Engineer: The target is the sulfurtransferase TusD homolog from Paraphotobacterium marinum.

Target sequence: MLIVKYLLIINKASYNSQRIISSLLFAEALLKKDHIIDKVFFYADATTIANKNIYYSSDETNFLEKWVKLSKNYKFELHLCHTAASKRGIVESNTDYLDTNFILSGLSVMSESLLMVDRVVQF

Starting minibinder sequence: RSIEEAVEELFDIVKDMLEDGEFPSPSAAYEGGLQIMITLYNRGFLSEDDMDKIIKAAKGDLDEMKDAILEFVKSR

The two are predicted to dock like this:
């Protein structure tokens, strides 16, 4: 069996919960098939996923929790575009706002991952 | 997937980010291109001399930088 290494990029999710759902389903499916996620990068409005103060009612999917659980179970990093997150008030100095399982990073980290993976998927 | 394909994808991402307003200016997007170039250098795809020539050829233009990078990675 060929093991495929992926970079996942999520950038247009804040007003379209379908894209967040699609990204989670895709990640779960590829991991179930024993493929590898190198990193997940959140850009633009998708960086707001890292806000630990977002309210989720009991019948809603908590996307932050889902991503963090996958990251811990399958040992891959969750990265936020530093510029996009900062524009949305998500900064390292505000630990009440930023979930610490997310890493603020730049294009160089994304570029390194993209150069080393087999496939890149954007949502 | 070849190094050429990866370079194309990286620059497409930077251009999409610029069009989507994630950079405050075209010069900020060009700095993103410089980060891609430096990553290629750190991974052994470009020499310091290659980077100097790429910067001179690009003259602050993102598409010109991509084209110059592609020339150097193909010749290696």

Analyst: All structures and outcomes here are computed rather than measured, with each effect judged by comparing the scores of predicted interfaces.

Engineer: What happens with R to K at position 1, L to K at position 10 and G to A at position 21 of the binder?

Analyst: Computed binding goes down sharply. Originally, binder R1 hydrogen-bonds to the backbone of target L114 and V117, L10 in the first helix rests against target M110, S111 and L114, and the G21 backbone bonds to target K87. The variant cannot be placed reliably. Burying a charge at position 10 is a plausible cause, though it is not isolated.

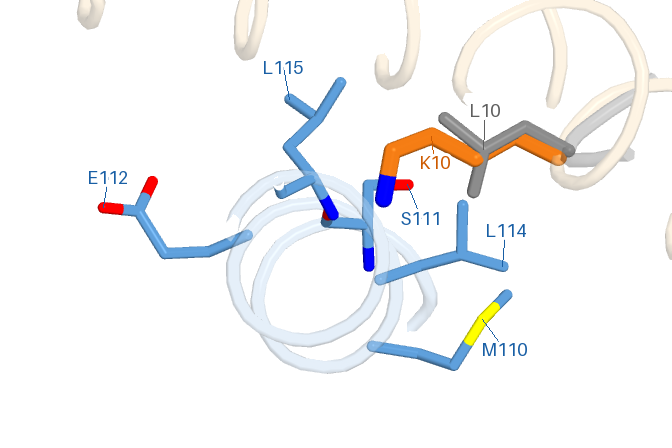
L to K at position 10, overlaid on the earlier pose, with the old side chain gray, the new one orange and target residues including M110, S111 and L114 blue. Only one of the repeated predictions is pictured each time, with dashes for its possible hydrogen bonds; the text goes by what most predictions agree on, which may be fewer bonds.

Engineer: And L to I at position 10 with V to M at position 14?

Analyst: That is a poorer predicted binder. I10 gains target L115 but loses M110, while M14 meets target L107 as valine does. Binder Q35 also loses its bond to the backbone of target S108. Shape may matter here as well as hydrophobicity.

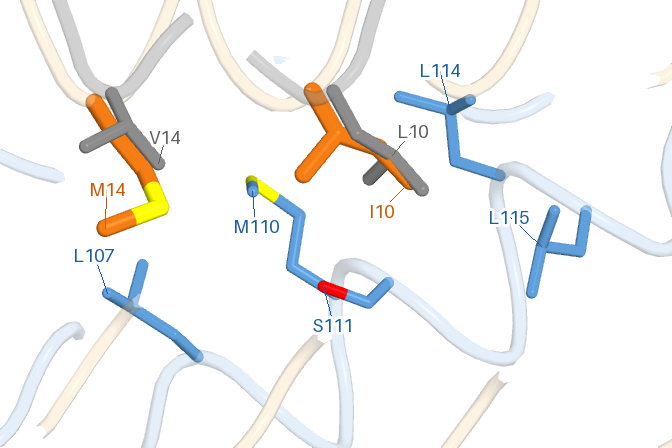
L to I at position 10 and V to M at position 14, with target L107, M110 and L115.

Engineer: How about I to Y at position 3, E to L at position 9 and R to H at position 43?

Analyst: These replacements are predicted to be tolerated, without gain. Glancing contacts become fuller ones, Y3 with target L115 and L9 with target L114 and V120. In the second helix, H43 adds target L115 but trades a salt bridge to target E112 for a hydrogen bond. Gains and losses may cancel.

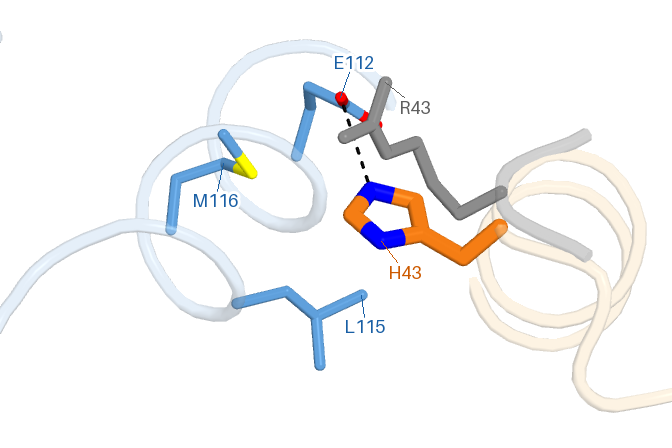
R to H at position 43, with target E112, L115 and M116.

Engineer: What of I to W at position 13 with Q to Y at position 35?

Analyst: The pair is far inferior by the score. Beforehand, I13 touches target M110 and Q35 bonds to the backbone of target L107 and S108. No dependable binding arrangement emerges afterward, so crowding by the rings is only a guess.

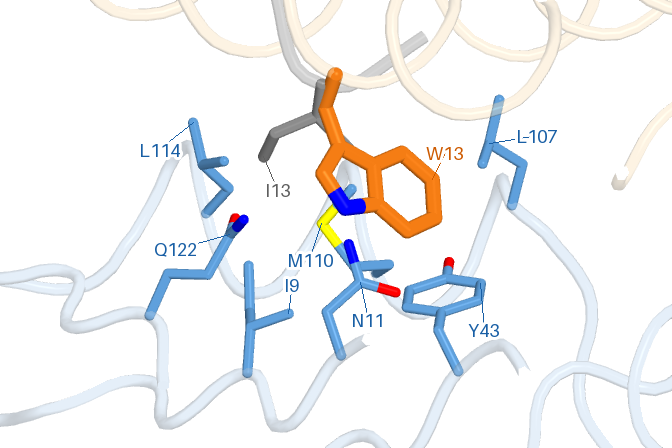
I to W at position 13, with target Y43, L107 and M110.

Engineer: Suppose I to W at position 13 comes with R to Y at position 43.

Analyst: Computed binding goes down. W13 reaches beyond target M110 to Y43 and L107, but binder F23 loses target L107, and the binder's new tyrosine gives up the salt bridge to target E112. Wider contact from one side chain need not improve the whole interface.

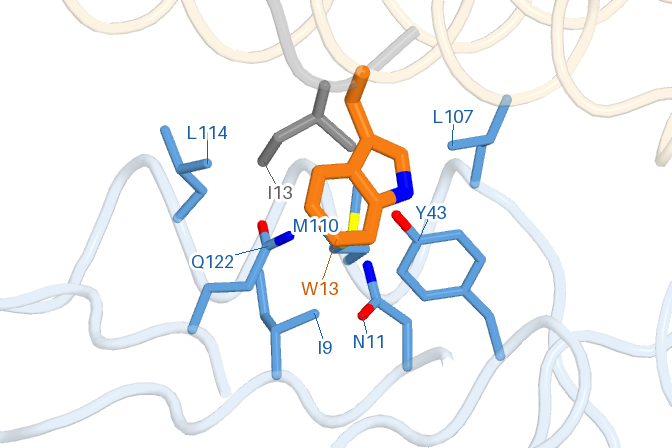
I to W at position 13, with target Y43, L107, M110 and L114.

Engineer: And E to I at position 9 with R to Y at position 43?

Analyst: The score is essentially level. I9 sits more fully against target L114, and binder Y43 keeps contact with target E112 and M116. The salt bridge seems dispensable, which points toward tryptophan as the previous variant's problem.

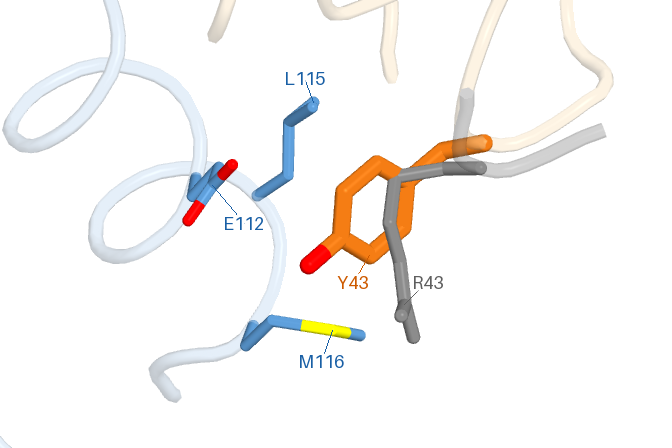
R to Y at position 43, with target E112, L115 and M116.

Engineer: What about A to R at position 6, T to V at position 39 and R to F at position 43?

Analyst: This is a better predicted binder and replaces the start as the working design. Where alanine only grazes the target, R6 hydrogen-bonds to the backbone of target L114, L115 and V117. V39 adds target S108 to its contacts with S111 and E112, and F43 adds target L115 while losing the salt bridge. Arginine's reach and a more hydrophobic second helix may both contribute.

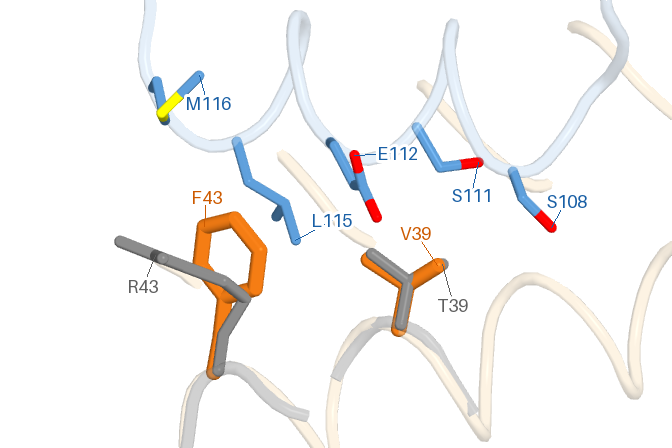
T to V at position 39 and R to F at position 43, with target S108, S111, E112, L115 and M116.

Engineer: How do Q to E at position 35 and F to H at position 45 fare?

Analyst: They are predicted to be advantageous, and both carry forward. E35 hydrogen-bonds to target S108 as glutamine does, loop position 45 has no lasting target contact either way, and binder G21 loses its bond to target K87. The contacts do not explain the gain.

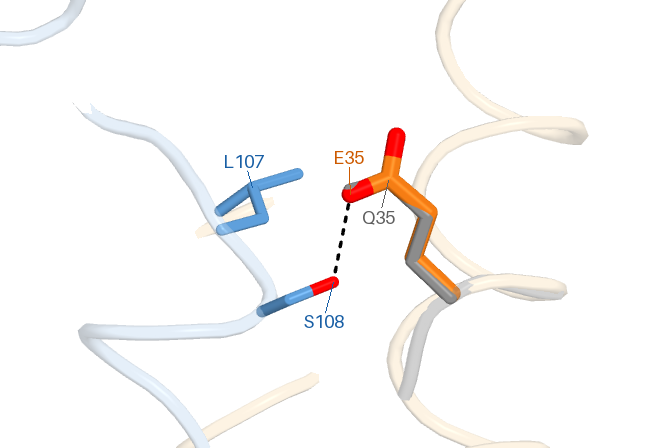
Q to E at position 35, with target L107 and S108.

Engineer: What follows from R to N at position 1 and F to A at position 43?

Analyst: The variant is inferior by the score. N1 loses arginine's bonds to the backbone of target L114, V117 and D118. A43 merely brushes target L115, whereas phenylalanine covers it along with E112 and M116. Either shortening could be responsible.

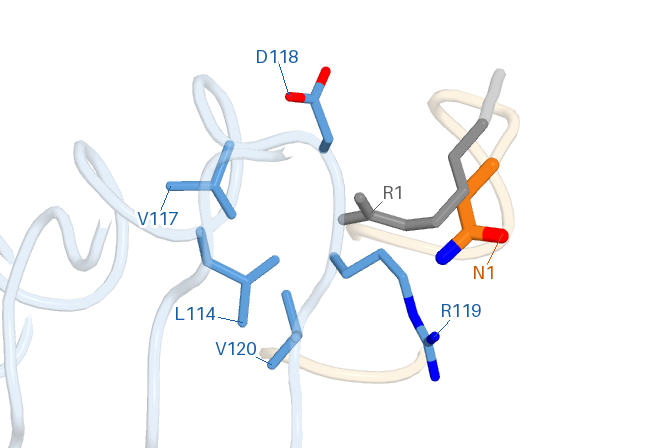
R to N at position 1, with target L114, V117 and D118.

Engineer: And L to T at position 10 alone?

Analyst: It is predicted to be severely damaging. Leucine contacts target M110, S111, L114 and L115, while threonine retains only S111 and L114. Binder R6 and E9 also lose their packing against target L114. A shorter, more polar side chain probably leaves this hydrophobic patch underfilled.

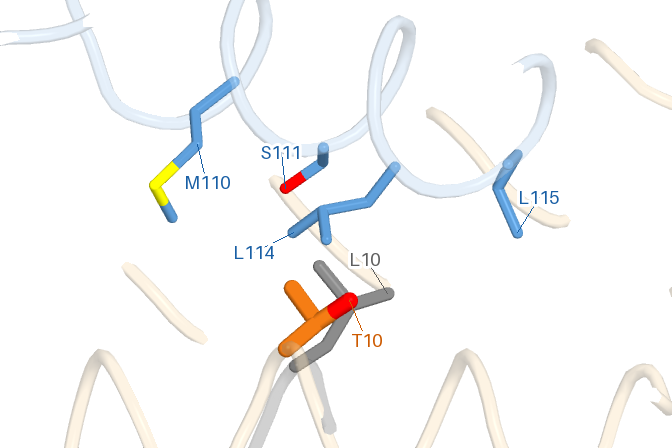
L to T at position 10, with target M110, S111, L114 and L115.

Engineer: What do R to M at position 1 and D to K at position 20 do?

Analyst: Computed binding goes up, and both join the working design. M1 exchanges the backbone bonds for nonpolar contact with target V120. K20 meets target A44, despite lying near the like charge of target K12, which aspartate only skims. Hydrogen bonds also appear from binder E9 to target Q122 and binder D16 to target Y43. Neither replacement can take sole credit.

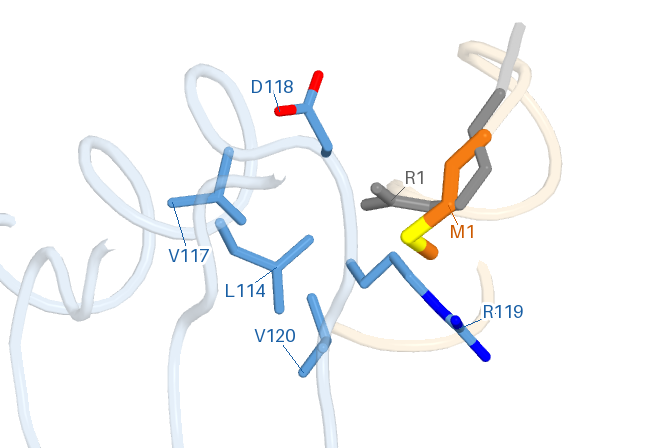
R to M at position 1, with target L114, V117, D118 and V120.

Engineer: How about E to D at position 22?

Analyst: It is superior by the score and is kept. This loop residue retains its salt bridge to target R88 and its contacts with target A44 and A84, and adds a hydrogen bond to the A44 backbone. Binder M17 also gains target C81. The shorter acid apparently fits more snugly while preserving the charge pair.

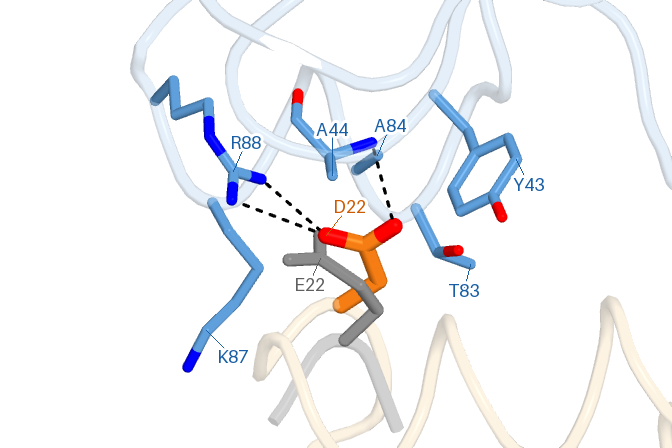
E to D at position 22, with target A44, A84 and R88.

Engineer: What about L to A at position 10, D to R at position 22 and G to P at position 32?

Analyst: That is a much poorer predicted binder, with no trustworthy placement on the target. Alanine removes most of the side chain lying against target M110 and L114, arginine could repel target R88, and proline could distort the second helix near target L107. Any of these might contribute.

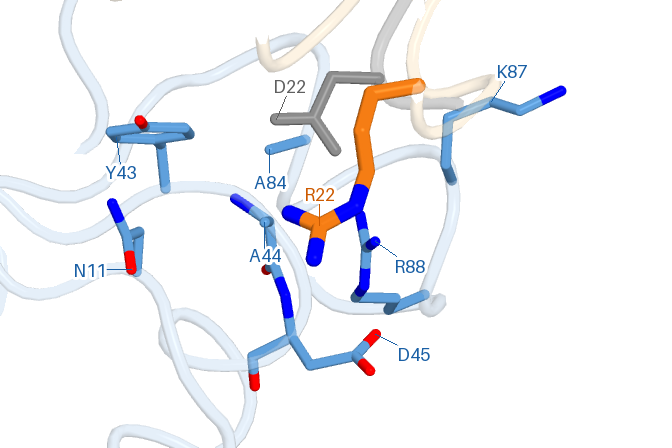
D to R at position 22, overlaid on the earlier pose, with target A44, A84, K87 and R88.

Engineer: And M to E at position 1?

Analyst: Computed binding holds about steady, so the working design keeps methionine. E1 loses target V120, and binder R6 shifts a backbone bond from target L115 to D118. The terminal contact seems to matter little at this stage.

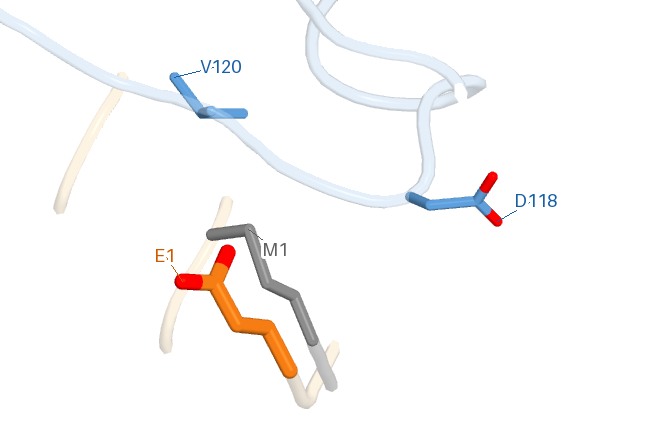
M to E at position 1, with target D118 and V120.

Engineer: What does F to Y at position 43 do?

Analyst: It is predicted to be tolerated but brings no advantage, so phenylalanine stays. Both rings lie against target E112, L115 and M116, and the hydroxyl finds no new partner.

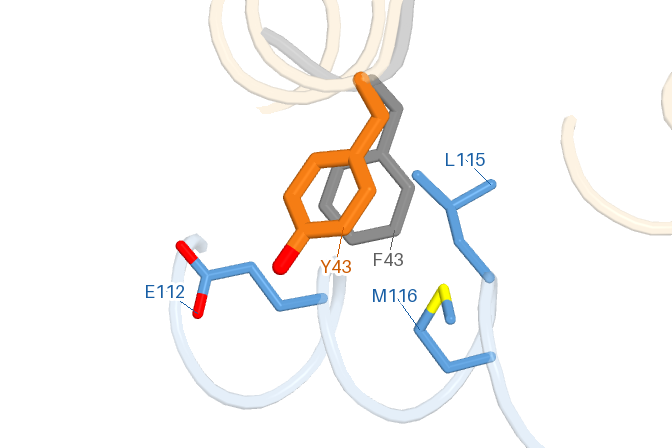
F to Y at position 43, with target E112, L115 and M116.

Engineer: And E to R at position 9, L to S at position 10 and V to I at position 14?

Analyst: Computed binding goes down. R9 gains target V120 but loses the bond to target Q122, I14 keeps target L107, and S10 scarcely reaches leucine's patch. Lost packing at position 10 is again a likely cause, though the contacts do not show why the drop is milder than with threonine.

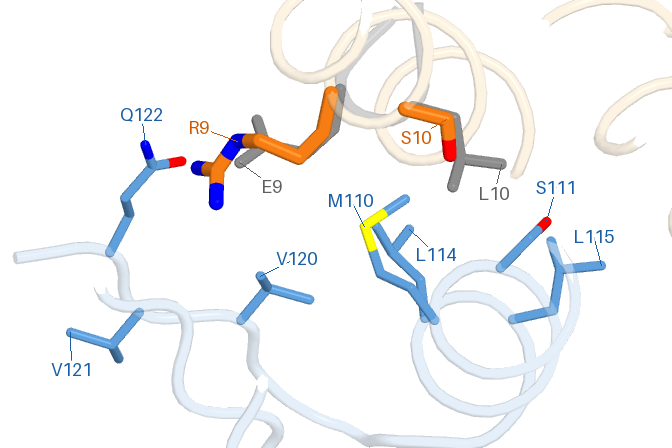
E to R at position 9 and L to S at position 10, with target M110, L114, V120 and Q122.

Engineer: Which design comes out best overall?

Analyst: The working design carrying M1, R6, K20, D22, E35, V39, F43 and H45. It is a far better predicted binder than the start, with a confidently modelled interface.

Final sequence: MSIEERVEELFDIVKDMLEKGDFPSPSAAYEGGLEIMIVLYNFGHLSEDDMDKIIKAAKGDLDEMKDAILEFVKSR

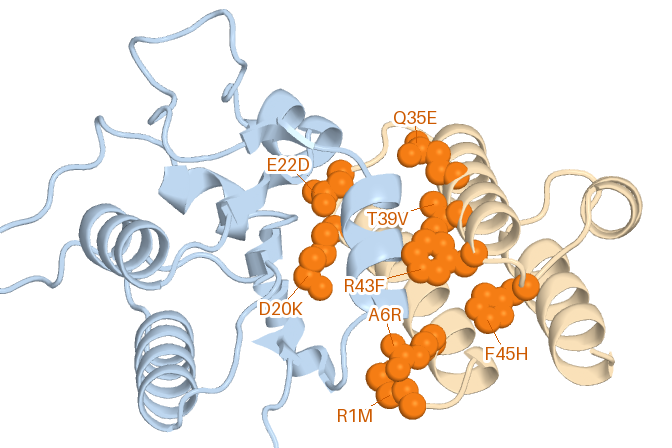
The whole final complex, with the target pale blue, the binder pale orange and side chains that differ from the start as orange spheres.

Engineer: What does this target want from a binder?

Analyst: The predictions favor hydrophobic cover along the target helix from L107 to M116. Leucine at binder position 10 is the clearest preference, accompanied by nonpolar I13, V14, M17, V39 and L40. At binder position 43, phenylalanine and tyrosine serve equally, without a salt bridge.

Around that core, they favor a short acid at binder position 22, facing target R88 and A44. Binder R6, bonding to the target backbone, also looks useful, although it, V39, F43, K20, E35 and H45 show gains only in combinations. Position 1 appears permissive.

The predictions argue against small or polar residues at binder position 10. With less certainty, because other replacements accompany them, they also disfavor isoleucine there, bulky rings at positions 13 and 35, a positive charge at position 22 and proline at position 32.